# Substitutions in an antibody Fv modelled against an AsnC family regulator

The target was an AsnC family transcriptional regulator from *Celeribacter persicus*.

Target sequence: MTQSTYIRRLERLRKTGIVKTIREEVDWRALGYAVEVSLRITLDKTEPRAFDEFIASAREVPEVISIGTFLGRVDARLLVIARNMADYQRIYRDKILTLPHMTDIEALMQVATIKDSQSVPL

Starting Fv, numbered sequentially along each chain: VH: DVQLQESGPGLVKPSQSLSLTCTVTGYSITKIFPWNWIRQFPGNKLEWMGYIVNDEVISYNPSLKSRISITRDTSKNQFFLQLNSVTTEDTATYYCAIFRGSKDYWGQGTLVTVSA VL: DIVLTQSPTIMSVSPGEKVTLTCSASSSVRTSTLYWYQQKPGSSPKVWIYSTSNLASGVPARFSGSGSGTSYSLTISSMEAEDAASYFCLQLHDGIDTFGGGTKLELK

Predicted structure:
């Protein structure tokens, strides 16, 4: 199975909801993705279609490897991977800024992962 | 409710610079969101000129990139257009705008005439 | 980079007729970033259809949008007098926005 085929299959399983958590995650840096950015998104509260349409559009962006949703000021978080900063800027301008219904985006460059537990705490 | 209002000189001489201000009320310009300049020529053709998101993320129409500058002043909640070395072909109605999917917000537009 | 062509530049239509406005792209464009704008004389443009087929707020249900690749259309199922306006397509690509040349829709 090629790396791109694996990524497509993984995205299908996550989209359907069959797999919600995978303990053995893909090492994106080993695949050549040196940049990882967390985006905090605030959506237009006056548009009732905003959440569903935003999420549907964000799911189609290949470089968005994780989408989290929130109850609060921030409505969603996107995890974006890129090969380098120039590649990230291109993805940001072309694929992120064009997502519908956004009123604010806050970019957080991920520096390190301190804890990444995949097991149930019992 | 978001309101945008263009302001600036209505008449500019050829070879000079065109400078316009967009004043934004009801929404903070510091939100990460494309703040656009668009112009409409006599004959109704629309041209996107560029946008600013913040001081690091700015995009210009390639046809204008040698002459255009878009900046902002967050303390005044304003963003600006400068177009250098204008000719009569730059005569147009200039708009500032933001796009929010199912809704967008445009200023009323300001006519700028380039004439000797 | 991308050129959007709208033809014809003027279209006259009788009340009640079906209207189809077209937007052709010089190369394939994404449906998620294809927009339609309506503009009446003396007013600013307004978003009418976003993401190819989604109606903007307040747009009557007689309007619809479709397309993919290089070919996109805006359809009015039954022309009404208030629909007389100029219509522009817009594509967002690689940080560059491009408007089509527009079609002026007139009531016959």
């Amino acid at each position: 199975m090629t790396q791109s085929t694996y990524i497509r299959r993984l995205e299908r399983l996550r989209k359907t909801g069959i797999v919600k958590t995978i303990r053995e995650e893909v090492d994106w840096r080993a695949l050549g993705y040196a940049v990882e950015v967390s985006l905090r998104i605030t959506l237009d509260k006056t548009e009732p279609r905003a959440f569903d349409e935003f999420i549907a559009s964000a799911r189609e962006v290949p470089e968005v490897i994780s989408i989290g949703t929130f109850l609060g000021r921030v409505d969603a978080r996107l995890l974006v991977i890129a090969r380098n900063m120039a590649d990230y800027q291109r993805i940001y301008r072309d694929k992120i800024l064009t997502l519908p219904h956004m009123t604010d985006i806050e970019a957080l460059m991920q520096v390190a992962t301190i804890k990444d537990s995949q097991s149930v705490p019992l | 409710d978001v309101q945008l209002q263009e302001s600036g000189p209505g008449l500019v001489k050829p070879s000079q610079s065109l400078s316009l201000t967009c004043t934004v009320t009801g929404y903070s310009i510091t939100k990460i969101f494309p703040w656009n300049w668009i112009r409409q020529f006599p004959g109704n053709k629309l041209e996107w000129m560029g946008y600013i998101v913040n001081d690091e993320v700015i995009s210009y129409n390639p046809s204008l990139k040698s002459r255009i500058s878009i900046t902002r002043d967050t303390s005044k909640n304003q963003f600006f257009l400068q177009l250098n070395s204008v000719t009569t072909e730059d005569t147009a109605t200039y708009y500032c705008a933001i796009f929010r999917g199912s809704k967008d917000y445009w200023g009323q537009g300001t006519l700028v005439t380039v004439s000797a | 980079d991308i050129v959007l062509t709208q033809s014809p530049t003027i279209m006259s239509v009788s009340p009640g007729e079906k209207v189809t406005l077209t937007c052709s792209a010089s190369s394939s464009v994404r449906t998620s970033t294809l927009y339609w704008y309506q503009q009446k004389p003396g007013s600013s443009p307004k978003v009418w259809i976003y993401s190819t087929s989604n109606l903007a707020s307040g747009v009557p249900a007689r309007f619809s949008g479709s397309g993919s690749g290089t070919s996109y259309s805006l359809t009015i199922s039954s022309m009404e007098a208030e629909d007389a306006a100029s219509y522009f397509c817009l594509q967002l690509h690689d940080g560059i926005d491009t408007f089509g040349g527009g079609t002026k829709l007139e009531l016959k």

All structures and effects described here were predicted, and no binding measurement contributed to them.

## Trial 1: VL position 50

The first substitution was Y to V at VL framework position 50, where tyrosine hydrogen-bonded to target E53 and lay against E53 and H101. Computed binding went down sharply relative to the starting design, which remained the reference. The variant could not be placed reliably, probably because valine lacks the ring's reach and its hydroxyl.

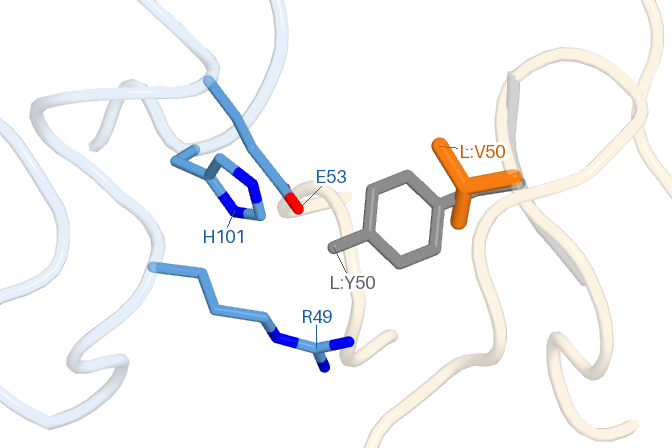
VL Y to V at position 50, overlaid on the earlier pose near target R49, E53 and H101 (old side chain gray, new orange, target blue). These views use one predicted model apiece and draw its polar contacts as dashes; only those that persist from model to model count as bonds in the text.

## Trial 2: VH position 32

VH I32, a CDR-H1 residue resting on target I105, became M. Computed binding was essentially unchanged, and the reference stood. Methionine contacted target Y92 instead and formed a backbone hydrogen bond to it, apparently an even exchange of hydrophobic partners.

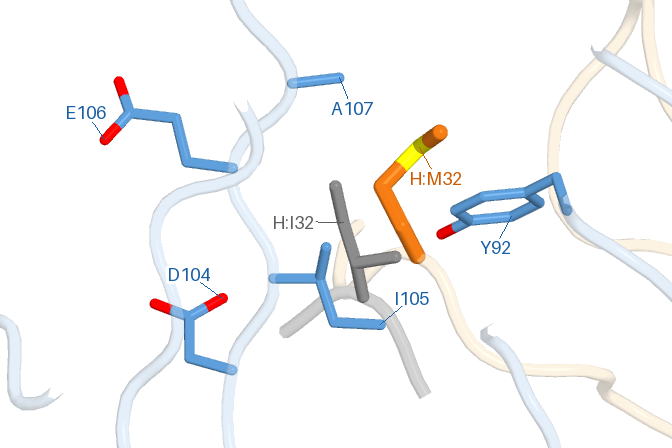
VH I to M at position 32, with target Y92 and D104 through A107.

## Trial 3: VH position 34 and VL position 97

This trial combined P to A at VH position 34 with D to E at VL position 97. The proline sat against target L97, while the aspartate had no persistent contact. The pair was inferior by the score and was dropped. Alanine only grazed target L97, and glutamate found no partner. Lost hydrophobic contact was a plausible cause, although neither substitution was tested alone.

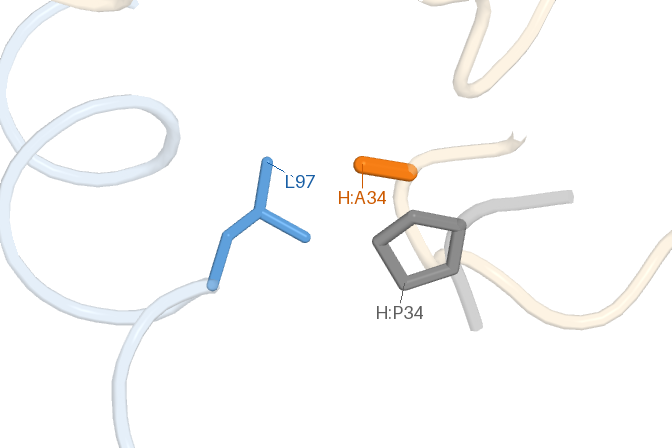
VH P to A at position 34, beside target L97.

## Trial 4: VL position 56

In CDR-L2, VL A56, which just reached target R49, was changed to W. This was predicted to destabilize the complex severely and was discarded. No dependable binding arrangement emerged, suggesting too little room for an indole ring.

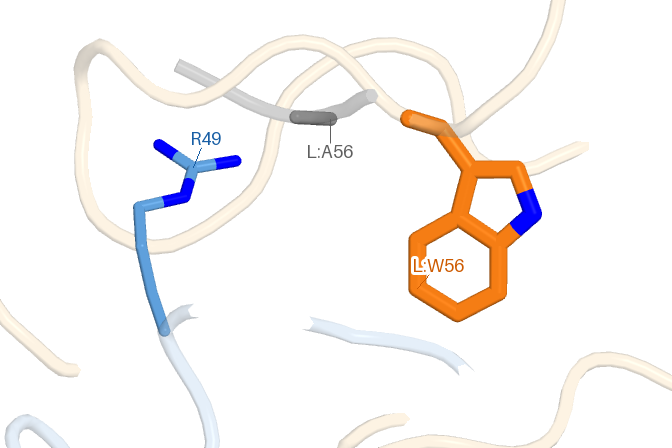
VL A to W at position 56, near target R49.

## Trial 5: VH position 101

G to Q at VH position 101 altered a CDR-H3 residue in marginal contact with target H101. Computed binding went down, so glycine stayed. Glutamine reached target T98, but VH S102 and K103 lost hydrogen bonds to target E47 and T46, respectively. The added side chain may have disturbed the loop's fit.

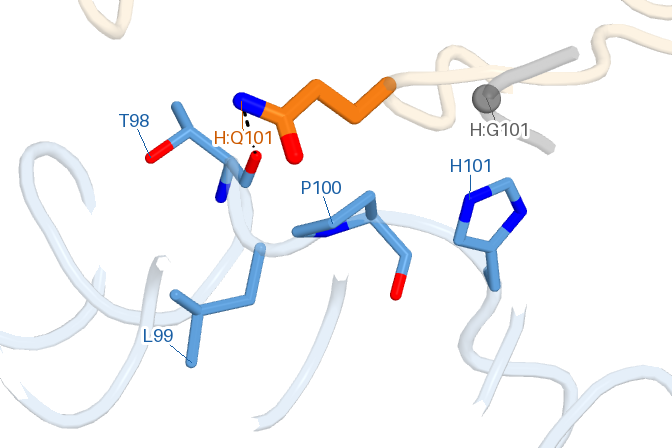
VH G to Q at position 101, with target T98 through H101.

## Trial 6: VH position 32 and VL position 30

I to D at VH position 32 accompanied R to M at VL position 30. The isoleucine contacted target I105, and the arginine held target D94 through a salt bridge and a hydrogen bond to its backbone. The variant was inferior by the score and was set aside. Aspartate only skimmed target Y92, L97 and I105, while methionine made no lasting contact. Either a charge on this hydrophobic patch or the missing salt bridge could have been responsible.

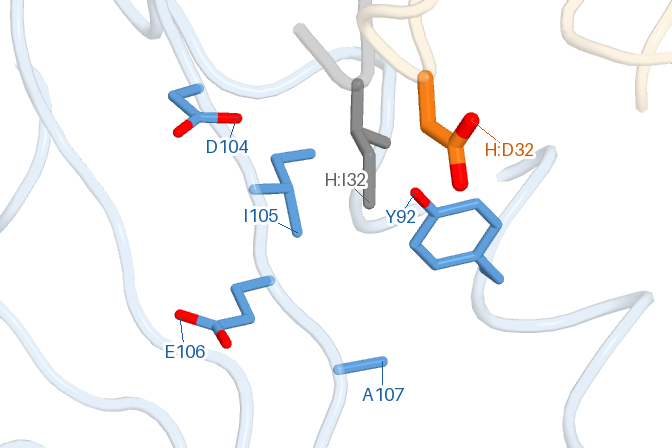
VH I to D at position 32, with target Y92 and D104 through A107.

## Trial 7: VL position 94

VL D94 in CDR-L3, whose backbone hydrogen-bonded to target D94, was replaced with G. Computed binding went down steeply, leaving the reference in place. The bond survived, but the Fv shifted on the target. With glycine already at VL position 95, a second one may have made the loop too flexible.

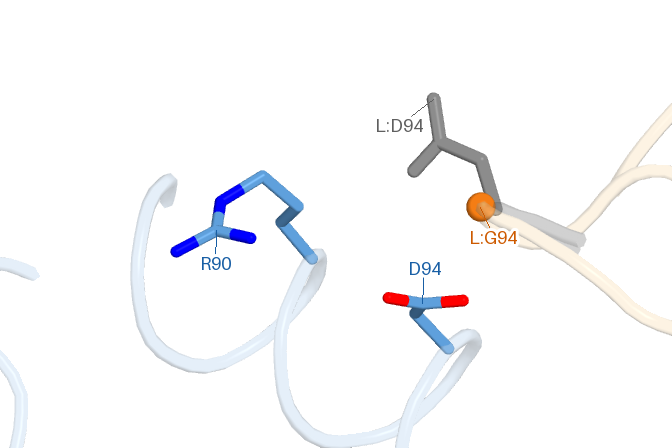
VL D to G at position 94, near target R90 and D94.

## Trial 8: VL positions 54 and 95

Two VL substitutions came together, N to R at position 54 and G to M at position 95. The asparagine lightly touched target E53, as the glycine did target R93 and D94. The pair was predicted to stabilize the complex and became the reference. Arginine remained peripheral, whereas methionine lay across target Q89, R90 and R93 and formed a backbone hydrogen bond to target D94. Covering the aliphatic stems of these helix residues probably helped, but methionine's contribution was not isolated.

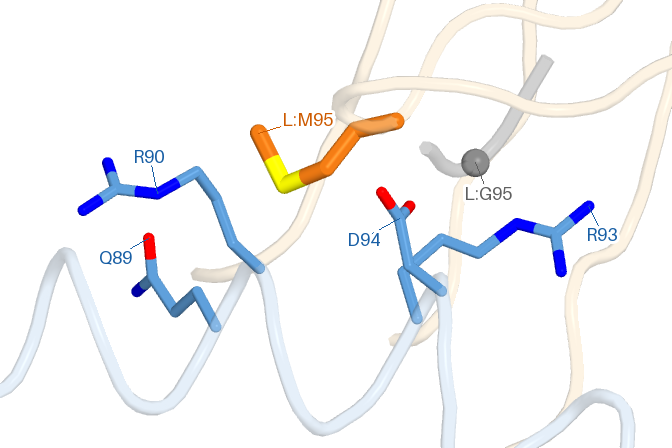
VL G to M at position 95, with target Q89, R90, R93 and D94.

## Trial 9: VL position 50

VL Y50, now hydrogen-bonded to target E53 and H101, was changed to K. The variant was far inferior by the score and was not retained. Its placement was uncertain, suggesting that a charge complementary to target E53 could not replace the rigid ring.

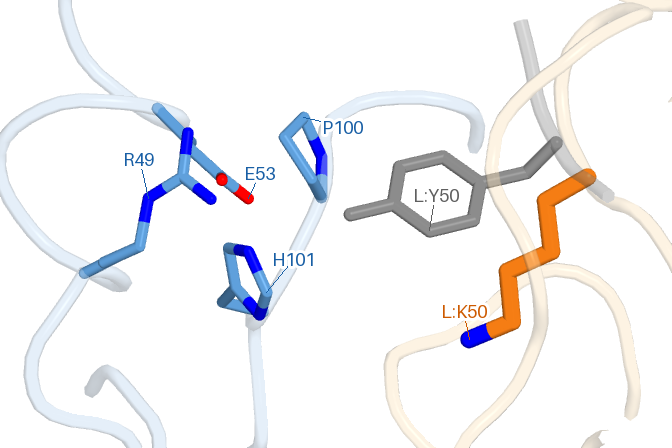
VL Y to K at position 50, with target R49, E53, P100 and H101.

## Trial 10: VL positions 50 and 92

Y to N at VL position 50 was paired with L to H at VL position 92. The tyrosine bonded to target E53 and H101, and the leucine rested against target R93 and D94. Computed binding went down heavily, and both were rejected. The complex could not be modelled convincingly. Given the earlier trials, removing tyrosine might have sufficed, so histidine's effect remained unknown.

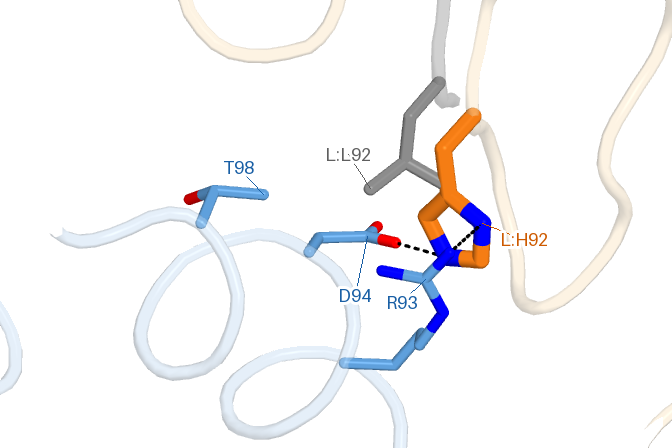
VL L to H at position 92, with target R93, D94 and T98.

## Trial 11: VL position 92

VL L92, in contact with target R93 and D94, was changed to I. This variant was superior by the score and took over as the reference. Isoleucine kept both contacts, while VH G101 gained a backbone-to-backbone hydrogen bond with target L97 and VL Y50 met target P100. The different branching may have let the Fv settle more closely against that target loop.

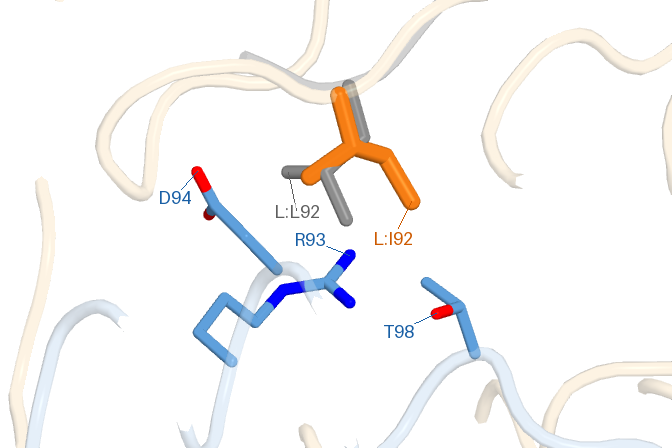
VL L to I at position 92, with target R93, D94 and T98.

## Trial 12: VH positions 32 and 102

In VH, I to V at position 32 was combined with S to F at position 102. The isoleucine contacted target Y92 and I105, while the serine touched target P100 and hydrogen-bonded to the backbone and side chain of target H101. The pair was predicted to destabilize the complex and was not adopted. Valine preserved isoleucine's contacts. Phenylalanine lay against target P100 and H101 without serine's hydrogen bonds, and VH G101 lost its bond to target L97. Phenylalanine was therefore the likelier cause, though it was not tested separately.

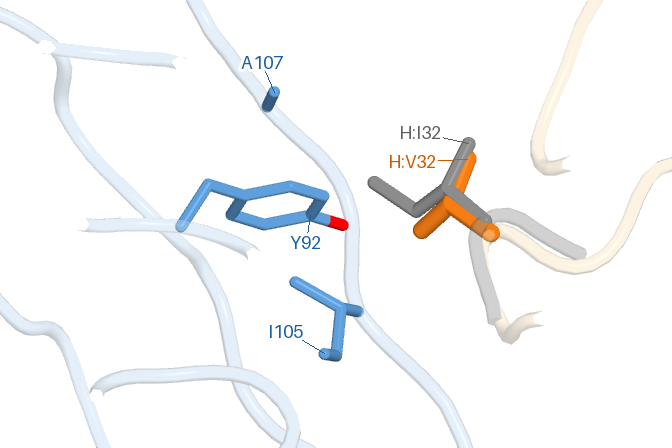
VH I to V at position 32, with target Y92, I105 and A107.

## Trial 13: VH position 100

R to K at VH position 100 changed a residue lying against target T103. The two designs were comparable by the score, and arginine stayed. Lysine made the same contact, which presumably needed only a long aliphatic stem.

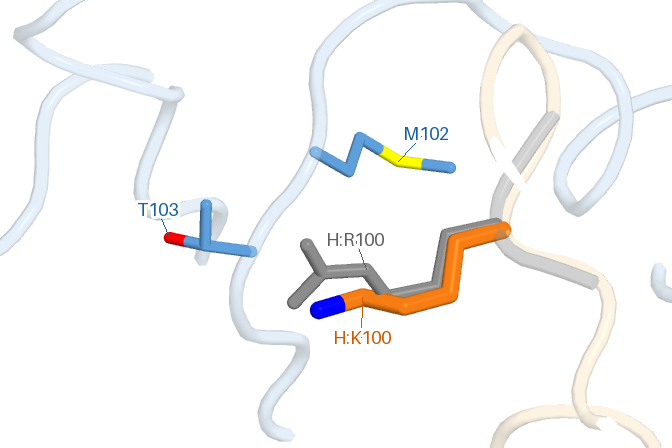
VH R to K at position 100, beside target M102 and T103.

## Trial 14: VL position 54

VL R54, at the fringe of target E53, became I. Computed binding held steady, as did the reference. Isoleucine only brushed target R49 and E53, implying that arginine's charge contributed little.

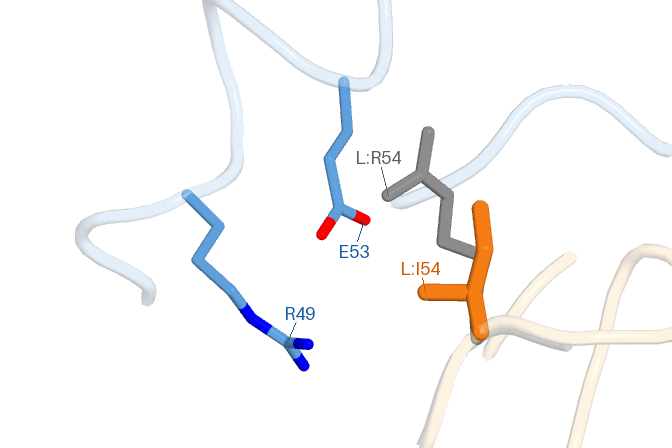
VL R to I at position 54, near target R49 and E53.

## Trial 15: VH position 57

VH V57 in CDR-H2, which contacted target Q89, was changed to F. Computed binding went up, making this the reference. The ring spanned target Q89 and Y92, and VH E56 gained a backbone hydrogen bond to target Q89. Fuller coverage of the helix was the probable reason.

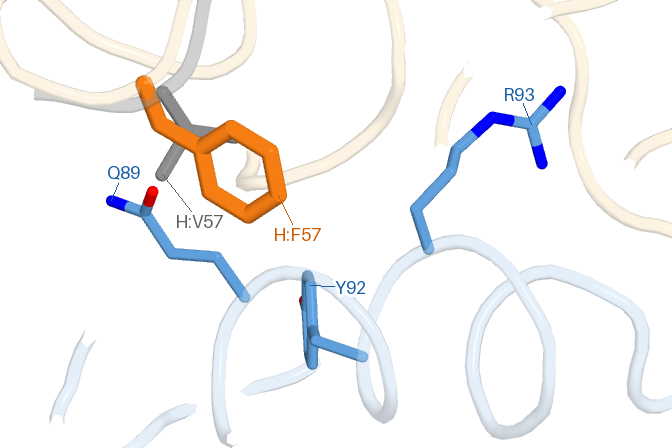
VH V to F at position 57, with target Q89, Y92 and R93.

## Final design

The best design carried VH F57 and VL R54, I92 and M95. It was far superior to the start by the score, with a confidently modelled interface.

Final sequence: VH: DVQLQESGPGLVKPSQSLSLTCTVTGYSITKIFPWNWIRQFPGNKLEWMGYIVNDEFISYNPSLKSRISITRDTSKNQFFLQLNSVTTEDTATYYCAIFRGSKDYWGQGTLVTVSA VL: DIVLTQSPTIMSVSPGEKVTLTCSASSSVRTSTLYWYQQKPGSSPKVWIYSTSRLASGVPARFSGSGSGTSYSLTISSMEAEDAASYFCLQIHDMIDTFGGGTKLELK

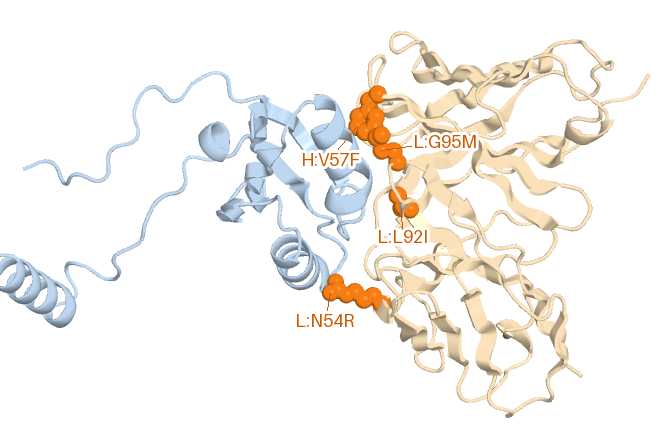
The final complex, with the target pale blue, the Fv pale orange and side chains differing from the start as orange spheres.

## What the predictions favor

Along the target helix from Q89 to K95, the predictions favored substantial nonpolar side chains: phenylalanine at VH 57, isoleucine at VL 92 and probably methionine at VL 95. Near target Y92 and I105, VH 32 accepted isoleucine or methionine. VH F33, never varied, covered target L97 and M102 through I105, with VH P34 alongside at target L97.

The target loop from L97 to H101 appeared to suit small CDR-H3 residues able to hydrogen-bond, namely VH G101 and S102. VL Y50, bridging target E53 and that loop, tolerated none of the replacements tried. VH 100 and VL 54 were more permissive, even though VL R54 formed a salt bridge with target E53 in the final model.

The predictions argued most strongly against removing VL Y50, placing tryptophan at VL 56 or putting glycine at VL 94. They also disfavored glutamine at VH 101 and, on evidence from paired substitutions only, alanine at VH 34, aspartate at VH 32, phenylalanine at VH 102 and loss of VL R30.